# Editing an antibody against a Burkholderiales protein

The target is a polyhydroxyalkanoic acid system family protein from Burkholderiales.

Target sequence: MPVLHIRRSHALGLDRARELAARWTAEAEARFGMRCSPQPGEGADIVRFQRSGVQGELRVAADCFSLEARLGLVLGAFAPRIQAEIEANLDQLLAGEAGLPPATP

Starting antibody Fv, numbered sequentially along each chain: VH: EVQLQQSGAELVRPGALVKLSCKASGFNVRIFFMHWVKQRPEQGLEWIGRIFAYLGAIIYDPKFQGKASITADTSSNTAYLQLSSLTSEDTAVYYCARLTYYKGRPTMDYWGQGTSVTVSS VL: DIQMTQSPASLSVSVGETVTITCRASENIDNYLAWYQQKQGKSPQLLVYAASNLADGVPSRFSGSGSGTQYSLKINSLQSEDFGNYYCQHYGNDPPYTFGGGTKLEIK

Computed backbone of the complex, before any changes:
């Protein structure tokens, strides 16, 4: 069973990181049927996520995002592609938030 | 378009409790920081606190601990400010505001119209 | 807590003059600063974000500058609609997100 590990450093601070994580996980809930359970913490939050064939957690800190996911049989066959897509999405999100105004709501 | 519509003026007695509302349209209250600001007559602006409903995370200025209670109802897309044990010092206009990020920096870009609270005997 | 010292507290000037309003933060706030205009009986409106960027629809006669602990709002060639109150506000990761004491800009 493949396990994905994705980590990205940033300098956003905890509140900005929380806003991005909320937006990202709300998209996962809406588009992929993910059930997300955020737990606030002092200095870092943990967002546990799951659906059929996926479970893991996203750690949200002032200076990094850390994601760990376990993939079931079907999605595990595509683990390298799934990891690359998540990494590209996260890189794009971090670049967009650092240099551009927010999109209209 | 983004709008914040606040509840109407309140005339209340000392010691009472009041709950003010701030209904958002054009964005989802759940995933934005929502702030409350106090302005006494002919005086400046005081930050009360904020809520991030996604996490249930609430922070107050220490001056308002025990006085103010900030909540949100994501199903009605509405933030609330409750003020307890009212005194004449609570007579003010109360604003809600949305925080957003431009070029990586937060700012309050949209404000409600304000709710006047008058505490009199 | 970060304290914001805004000056002057009031200013009496004529249309067409240029004014500068300053805010000093008690510690470095890394351009985590906004300026607001509040006209009588109205809610505050964003003028400047991130210390130096004009909000949409704000006339170019307004400008913000500064870094570290020292920030300024400049209004060139004042118009009659510019009179009112001005506030700075900081935000970072450390609440409370306090405002400056305000500057009342009046017609001379």
């Amino acid at each position: 069973m493949p396990v994905l590990h994705i980590r990205r450093s940033h300098a956003l601070g905890l509140d900005r990181a929380r806003e991005l994580a909320a937006r990202w996980t709300a998209e996962a809930e809406a588009r992929f049927g993910m059930r997300c359970s955020p737990q606030p913490g002092e200095g870092a939050d943990i967002v546990r996520f799951q659906r059929s064939g996926v479970q893991g957690e996203l750690r949200v800190a002032a200076d990094c995002f850390s994601l760990e996911a376990r993939l079931g049989l079907v999605l595990g066959a595509f683990a390298p592609r799934i990891q690359a897509e998540i990494e590209a999405n996260l890189d794009q999100l971090l670049a967009g938030e650092a240099g551009l105004p927010p999109a209209t709501p | 378009e983004v709008q914040l519509q606040q509840s109407g003026a309140e005339l209340v007695r000392p010691g009472a409790l009041v709950k003010l509302s701030c209904k958002a349209s054009g964005f989802n209250v759940r995933i934005f920081f929502m702030h409350w600001v106090k302005q006494r007559p002919e005086q400046g602006l005081e930050w009360i606190g904020r809520i991030f409903a996604y996490l249930g995370a609430i922070i107050y200025d220490p001056k308002f601990q025990g006085k103010a209670s900030i909540t949100a109802d994501t199903s009605s897309n509405t933030a609330y400010l409750q003020l307890s044990s009212l005194t004449s010092e609570d007579t003010a206009v109360y604003y809600c505001a949305r925080l957003t990020y431009y070029k990586g920096r937060p700012t309050m870009d949209y404000w409600g119209q304000g709710t006047s609270v008058t505490v009199s005997s | 807590d970060i304290q914001m010292t805004q000056s002057p507290a009031s200013l009496s000037v004529s249309v067409g003059e240029t004014v500068t309003i300053t805010c000093r933060a008690s510690e470095n706030i890394d351009n985590y600063l906004a300026w607001y205009q509040q006209k009588q009986g109205k809610s505050p409106q964003l003028l400047v974000y991130a210390a130096s960027n004009l909000a949409d629809g704000v006339p170019s006669r307004f400008s913000g500058s500064g870094s570290g602990t020292q920030y300024s709002l400049k209004i060139n060639s004042l118009q009659s609609e510019d009179f009112g109150n001005y506030y700075c506000q900081h935000y970072g990761n450390d609440p409370p997100y306090t405002f400056g004491g305000g500057t009342k800009l009046e017609i001379k």

All structures and binding effects here are predicted by computer, not measured at the bench.

## The heavy-chain loops

Round 1: What do heavy F32N, F52Y and Y102I do together? Heavy Phe32 grazes target Glu19, heavy Phe52 rests against target Arg18 and Ala22, and heavy Tyr102 has no lasting contact.

Result: Predicted affinity is about level, so the starting design remains the parent, the best design so far. The antibody docks differently, with heavy Tyr52 against target Leu94 and heavy Asn32 brushing Ala11, so this says little about the original site.

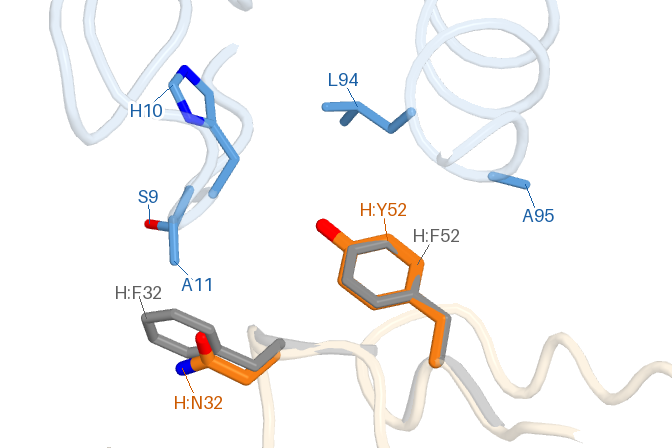
Heavy F52Y and F32N near target Ala11 and Leu94, with the old binder laid onto the new pose, old side chains gray, new ones orange and target residues blue. Throughout, dashed lines are the polar contacts of just the one model drawn; only those that persist from model to model count as bonds in the text.

Round 2: How does heavy F52E fare, putting an acid where the ring meets target Arg18 and Ala22?

Result: The modelled interaction gets far weaker, and no reliable binding arrangement emerges. Glutamate could pair with arginine, but losing the ring and adding negative charge near target Glu19 probably cost more.

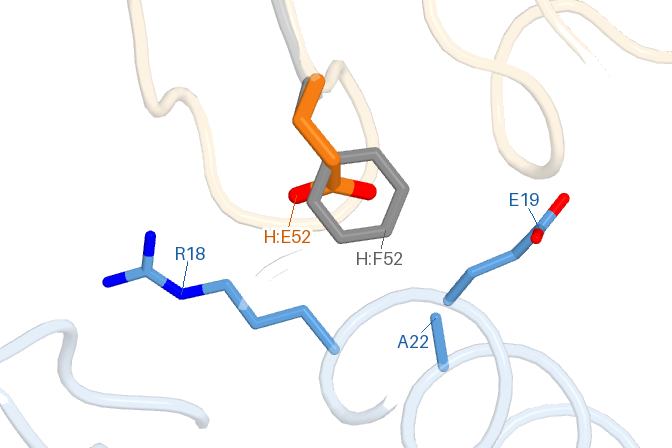
Heavy F52E, overlaid on the parent's pose beside target Arg18, Glu19 and Ala22.

Round 3: What about heavy F32Q, R50H and Y54M? Heavy Phe32 skims target Glu19. Heavy Arg50 forms a salt bridge with target Asp15, near Arg18. Heavy Tyr54 lies against target Ala22 and Pro38 and hydrogen-bonds to Thr25.

Result: Predicted affinity falls sharply, leaving the placement uncertain. Two polar contacts may be at stake, but the edits cannot be separated here.

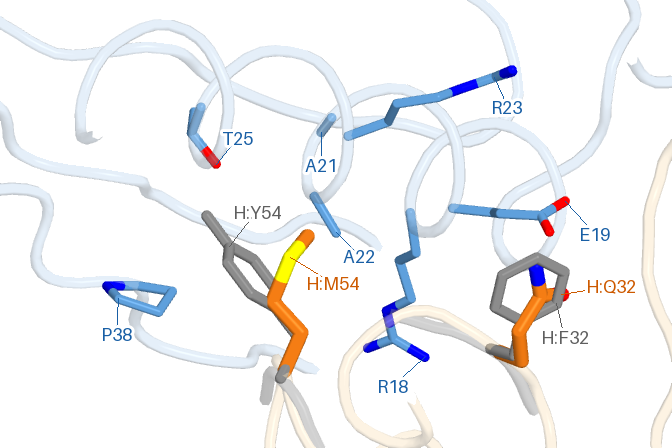
Heavy Y54M and F32Q on the parent's pose, near target Glu19, Ala22, Thr25 and Pro38.

Round 4: What happens with heavy Y54H alone, changing the ring that meets target Ala22, Thr25 and Pro38?

Result: The variant underperforms badly in silico and finds no convincing pose. Histidine is shorter and more polar, so it probably cannot both cover this patch and reach the threonine.

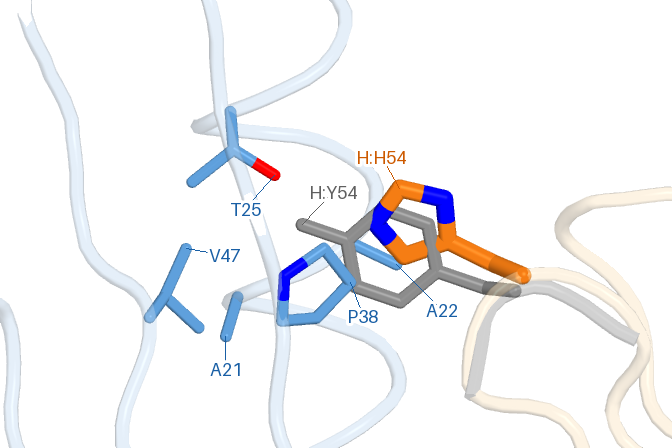
Heavy Y54H on the parent's pose, beside target Ala22, Thr25 and Pro38.

Round 5: How do heavy Y101D, heavy G104Y and light Y32D combine? Heavy Tyr101 leans on target Arg16 and Glu19, heavy Gly104 just reaches target Arg16 and Glu97, and light Tyr32 has no consistent partner.

Result: The combination is expected to reduce affinity. Without a dependable structure the cause is unclear, though losing the heavy Tyr101 ring is one candidate.

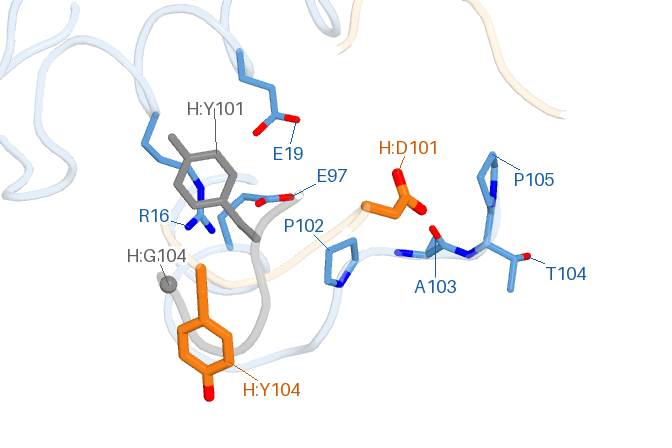
Heavy Y101D and G104Y on the parent's pose, near target Arg16, Glu19 and Glu97.

## Along CDR-H2

Round 6: What does heavy R50N do? The arginine pairs with target Asp15 but also sits close to the like charge of target Arg18.

Result: Predicted affinity falls steeply, with no trustworthy pose. The salt bridge seems to outweigh any repulsion, and short, neutral asparagine cannot supply it.

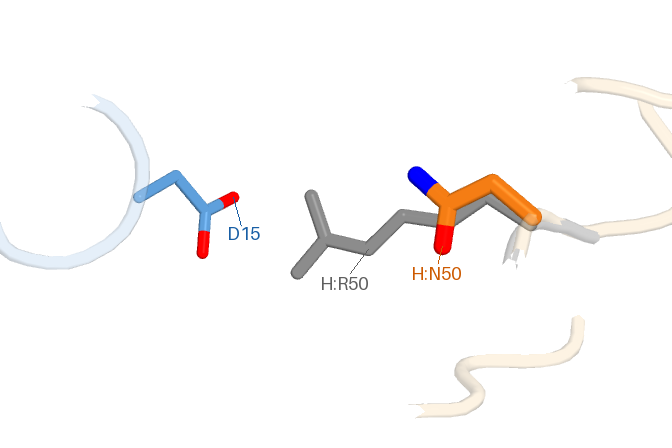
Heavy R50N on the parent's pose, opposite target Asp15.

Round 7: How does heavy L55Y play out, where leucine nestles among target Arg18, Pro38, Pro40 and Asp45?

Result: The modelled interaction gets much weaker, and the docking becomes uncertain. A long, rigid tyrosine may be too bulky for this space.

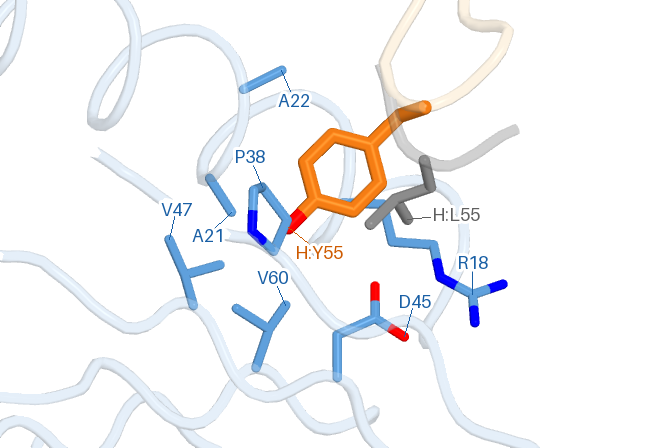
Heavy L55Y among target Arg18, Pro38, Asp45 and Val47.

Round 8: And heavy L55R, which puts a positive charge in place of the leucine touching target Arg18, Asp45 and the two prolines?

Result: This edit is expected to reduce affinity greatly, and it yields no clear pose. Target Asp45 offers an opposite charge, but target Arg18 could repel. Both substitutions suggest a preference for a compact, nonpolar side chain.

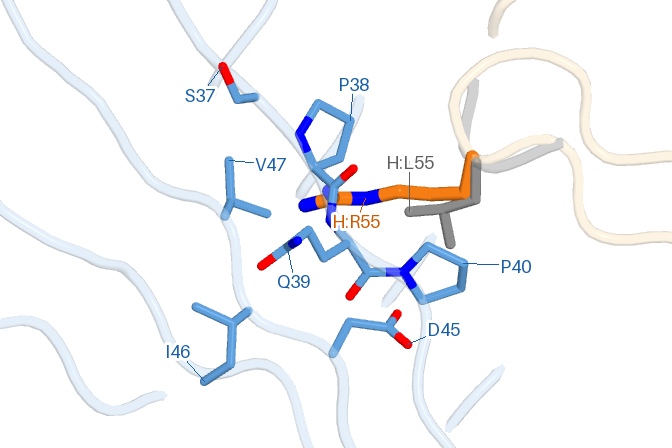
Heavy L55R on the parent's pose, near target Pro38, Pro40 and Asp45.

Round 9: What comes of heavy F52I, trading the ring against target Arg18 and Ala22 for a branched hydrocarbon?

Result: It underperforms by a wide margin in silico and cannot be placed reliably. Being hydrophobic is apparently not enough, and the ring's broad, flat face may be what matters.

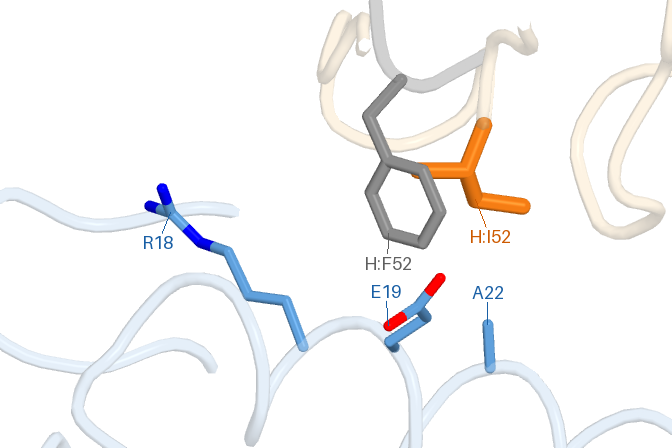
Heavy F52I beside target Arg18, Glu19 and Ala22.

Round 10: What does heavy A57L change, given that the alanine has no regular contact with the target?

Result: Predicted affinity rises, and the edit enters the parent. Heavy Leu57 reaches target Arg18 and Pro40, probably extending the nonpolar patch beside heavy Leu55. Elsewhere, heavy Thr100 gains a hydrogen bond to target Arg23.

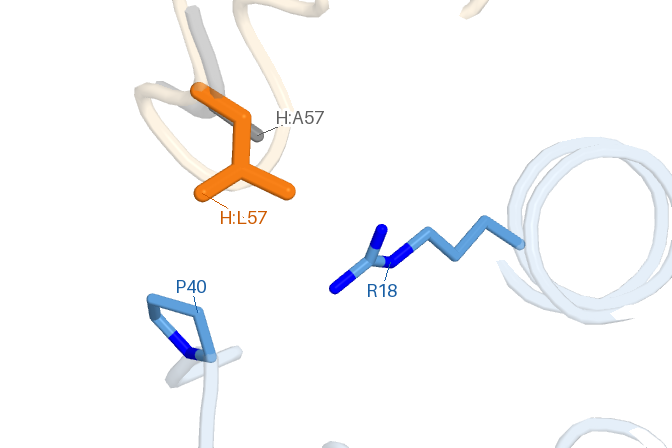
Heavy A57L next to target Arg18 and Pro40.

## Facing the target helix

Round 11: How do heavy F33R, heavy Y101L and light Y32L fare? Heavy Phe33 rests on target Asp15. Heavy Tyr101 contacts target Arg16 and Glu19 and hydrogen-bonds to the Arg16 backbone. Light Tyr32 makes no lasting contact.

Result: The modelled interaction gets far weaker despite several new contacts. Heavy Arg33 forms a salt bridge with target Glu19 and a hydrogen bond to the Asp15 backbone, while heavy Leu101 adds target Leu20. However, heavy Tyr54 loses its bond to target Thr25, heavy Leu57 leaves target Arg18, and heavy Arg105 nears the positive target Arg16. These costs may outweigh the gains.

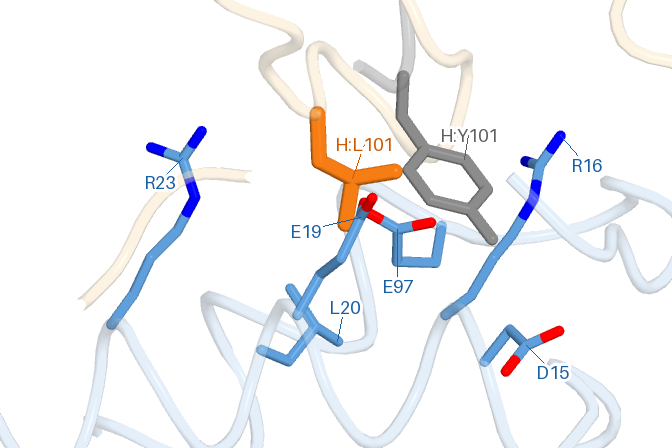
Heavy Y101L near target Arg16, Glu19 and Leu20.

Round 12: What about heavy I31V, F32Y and T100S? Heavy Ile31 touches target Ala22, heavy Phe32 grazes target Glu19 and Arg23, and heavy Thr100 hydrogen-bonds to that arginine.

Result: The trio outperforms the parent in silico and is carried forward. Heavy Val31 keeps target Ala22 and joins heavy Tyr32 against target Arg23, while heavy Ser100 only brushes target Glu19. Heavy Phe33 and Phe52 both gain contact with target Glu19, and the latter with Ala22. A closer fit along the helix may repay the lost hydrogen bond, though no single edit can take the credit.

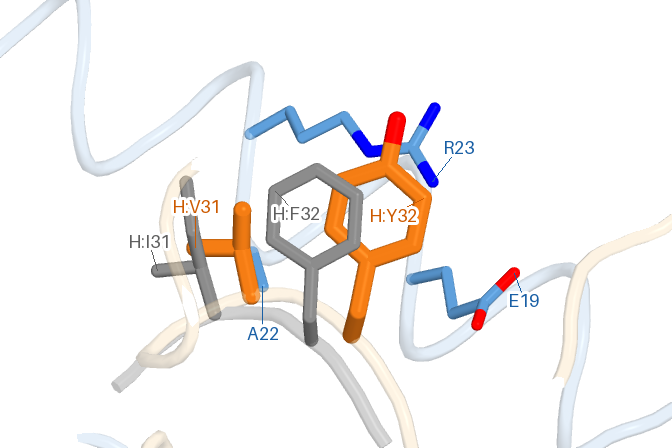
Heavy I31V and F32Y beside target Glu19, Ala22 and Arg23.

Round 13: What is the effect of heavy F52L, now that the ring spans target Arg18, Glu19 and Ala22?

Result: Predicted affinity falls a long way. The leucine scarcely reaches target Arg18, the pose moves, and heavy Tyr54 loses its bond to target Thr25. As with isoleucine, an aliphatic side chain seems unable to replace the ring.

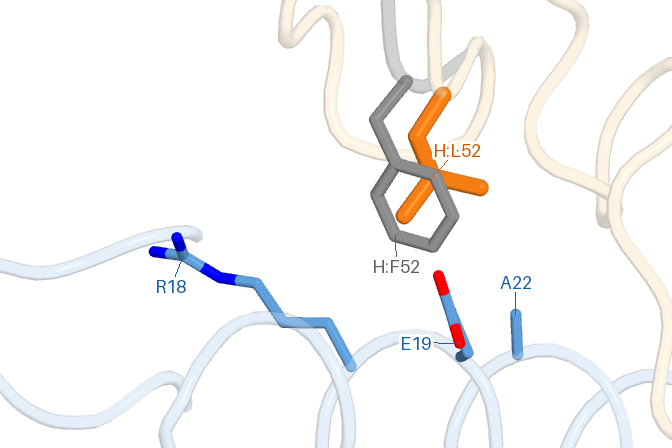
Heavy F52L with target Arg18, Glu19 and Ala22.

Round 14: How does heavy F33L turn out, replacing the ring that lies against target Asp15 and Glu19?

Result: The edit is expected to reduce affinity severely, and no credible pose appears. Even charged residues offer carbon surface for packing, which leucine probably covers less well than phenylalanine.

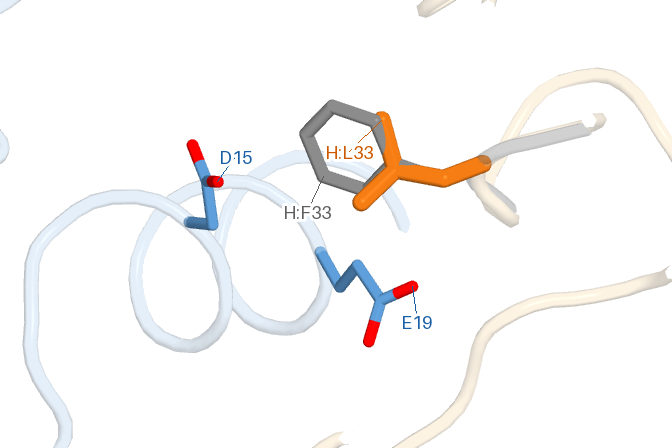
Heavy F33L on the parent's pose, near target Asp15 and Glu19.

Round 15: What follows from heavy R30Y, F33K and Y54A? Heavy Arg30 forms a salt bridge with target Glu29, heavy Phe33 covers target Asp15 and Glu19, and heavy Tyr54 engages target Ala22, Thr25 and Pro38.

Result: The variant underperforms heavily in silico, with no settled placement. Replacing three contact residues probably removes too much, and the share due to heavy R30Y is unknown.

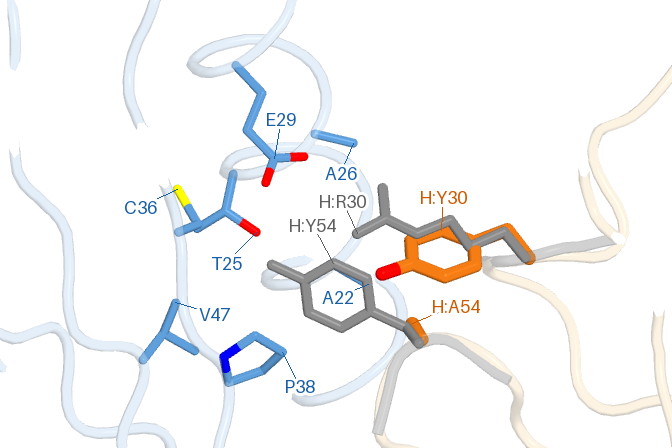
Heavy Y54A and R30Y on the parent's pose, near target Thr25, Glu29 and Pro38.

Round 16: What does heavy L99I do, where the leucine only skims target Glu19?

Result: The modelled interaction gets stronger, making this the new parent. Heavy Ile99 has no persistent target contact, but the pose adjusts: heavy Tyr32 gains contact with target Glu19 as heavy Tyr101 loses it. The contacts do not clearly explain the gain, which may come indirectly from loop shape.

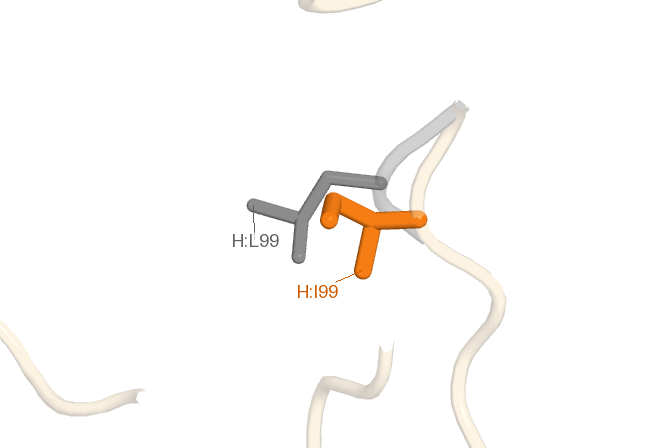
Heavy L99I, with no target residue close enough to draw.

Round 17: What does heavy Y54M do by itself? The tyrosine still lies against target Ala22 and Pro38 and hydrogen-bonds to Thr25.

Result: Predicted affinity falls sharply. Methionine touches all three residues but lacks the hydrogen bond, the pose shifts, and heavy Leu55 loses target Asp45. Together with the histidine result, this suggests that the site favors tyrosine's combination of ring and hydroxyl.

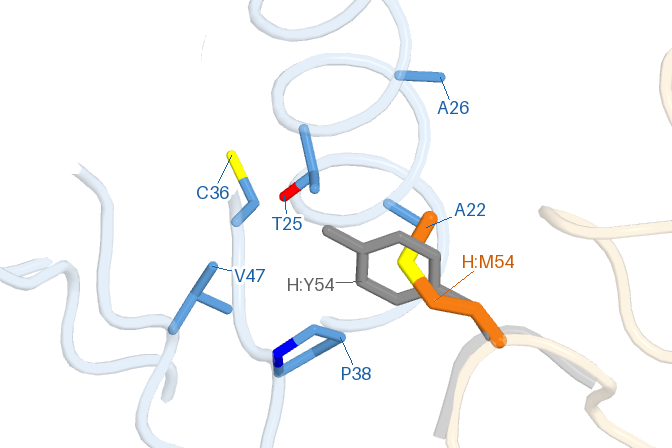
Heavy Y54M beside target Ala22, Thr25 and Pro38.

## The interface as a whole

The best design comes from round 16 and carries heavy I31V, F32Y, A57L, L99I and T100S. Its predicted affinity is far above that of the starting antibody.

Final sequence: VH: EVQLQQSGAELVRPGALVKLSCKASGFNVRVYFMHWVKQRPEQGLEWIGRIFAYLGLIIYDPKFQGKASITADTSSNTAYLQLSSLTSEDTAVYYCARISYYKGRPTMDYWGQGTSVTVSS VL: DIQMTQSPASLSVSVGETVTITCRASENIDNYLAWYQQKQGKSPQLLVYAASNLADGVPSRFSGSGSGTQYSLKINSLQSEDFGNYYCQHYGNDPPYTFGGGTKLEIK

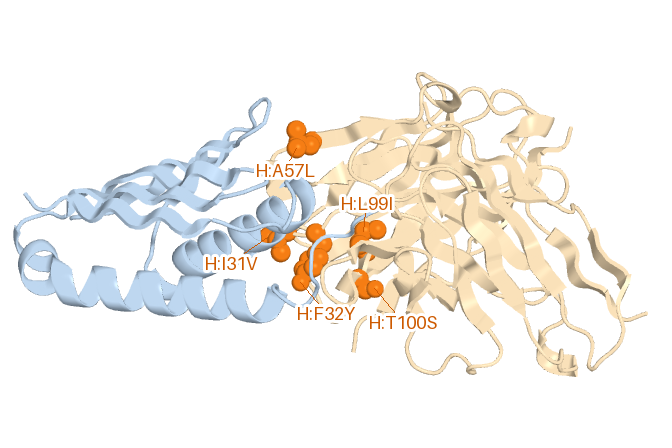
The final complex, with the target pale blue, the binder pale orange and side chains that differ from the start as orange spheres.

The predictions favor a heavy-chain interface built around aromatic rings: phenylalanine at heavy 33 and 52 along the target helix from Asp15 to Ala22, and tyrosine at heavy 54 to cover target Pro38 and bond to Thr25. They favor leucine at heavy 55 and 57, against target Arg18 and Pro40, and arginine at heavy 50 opposite target Asp15. Heavy Arg30 pairs with target Glu29, heavy Tyr101 meets target Arg16, and heavy Lys103 meets target Leu100, though none of these three is tested alone.

Around that core, the predictions favor conservative edits: heavy Val31, Tyr32 and Ser100 as a set near target Glu19 and Arg23, plus heavy Ile99. They disfavor trading the central rings for aliphatic or charged side chains, putting histidine at heavy 54, placing a bulky or positive residue at heavy 55, and giving up the salt bridge to target Asp15.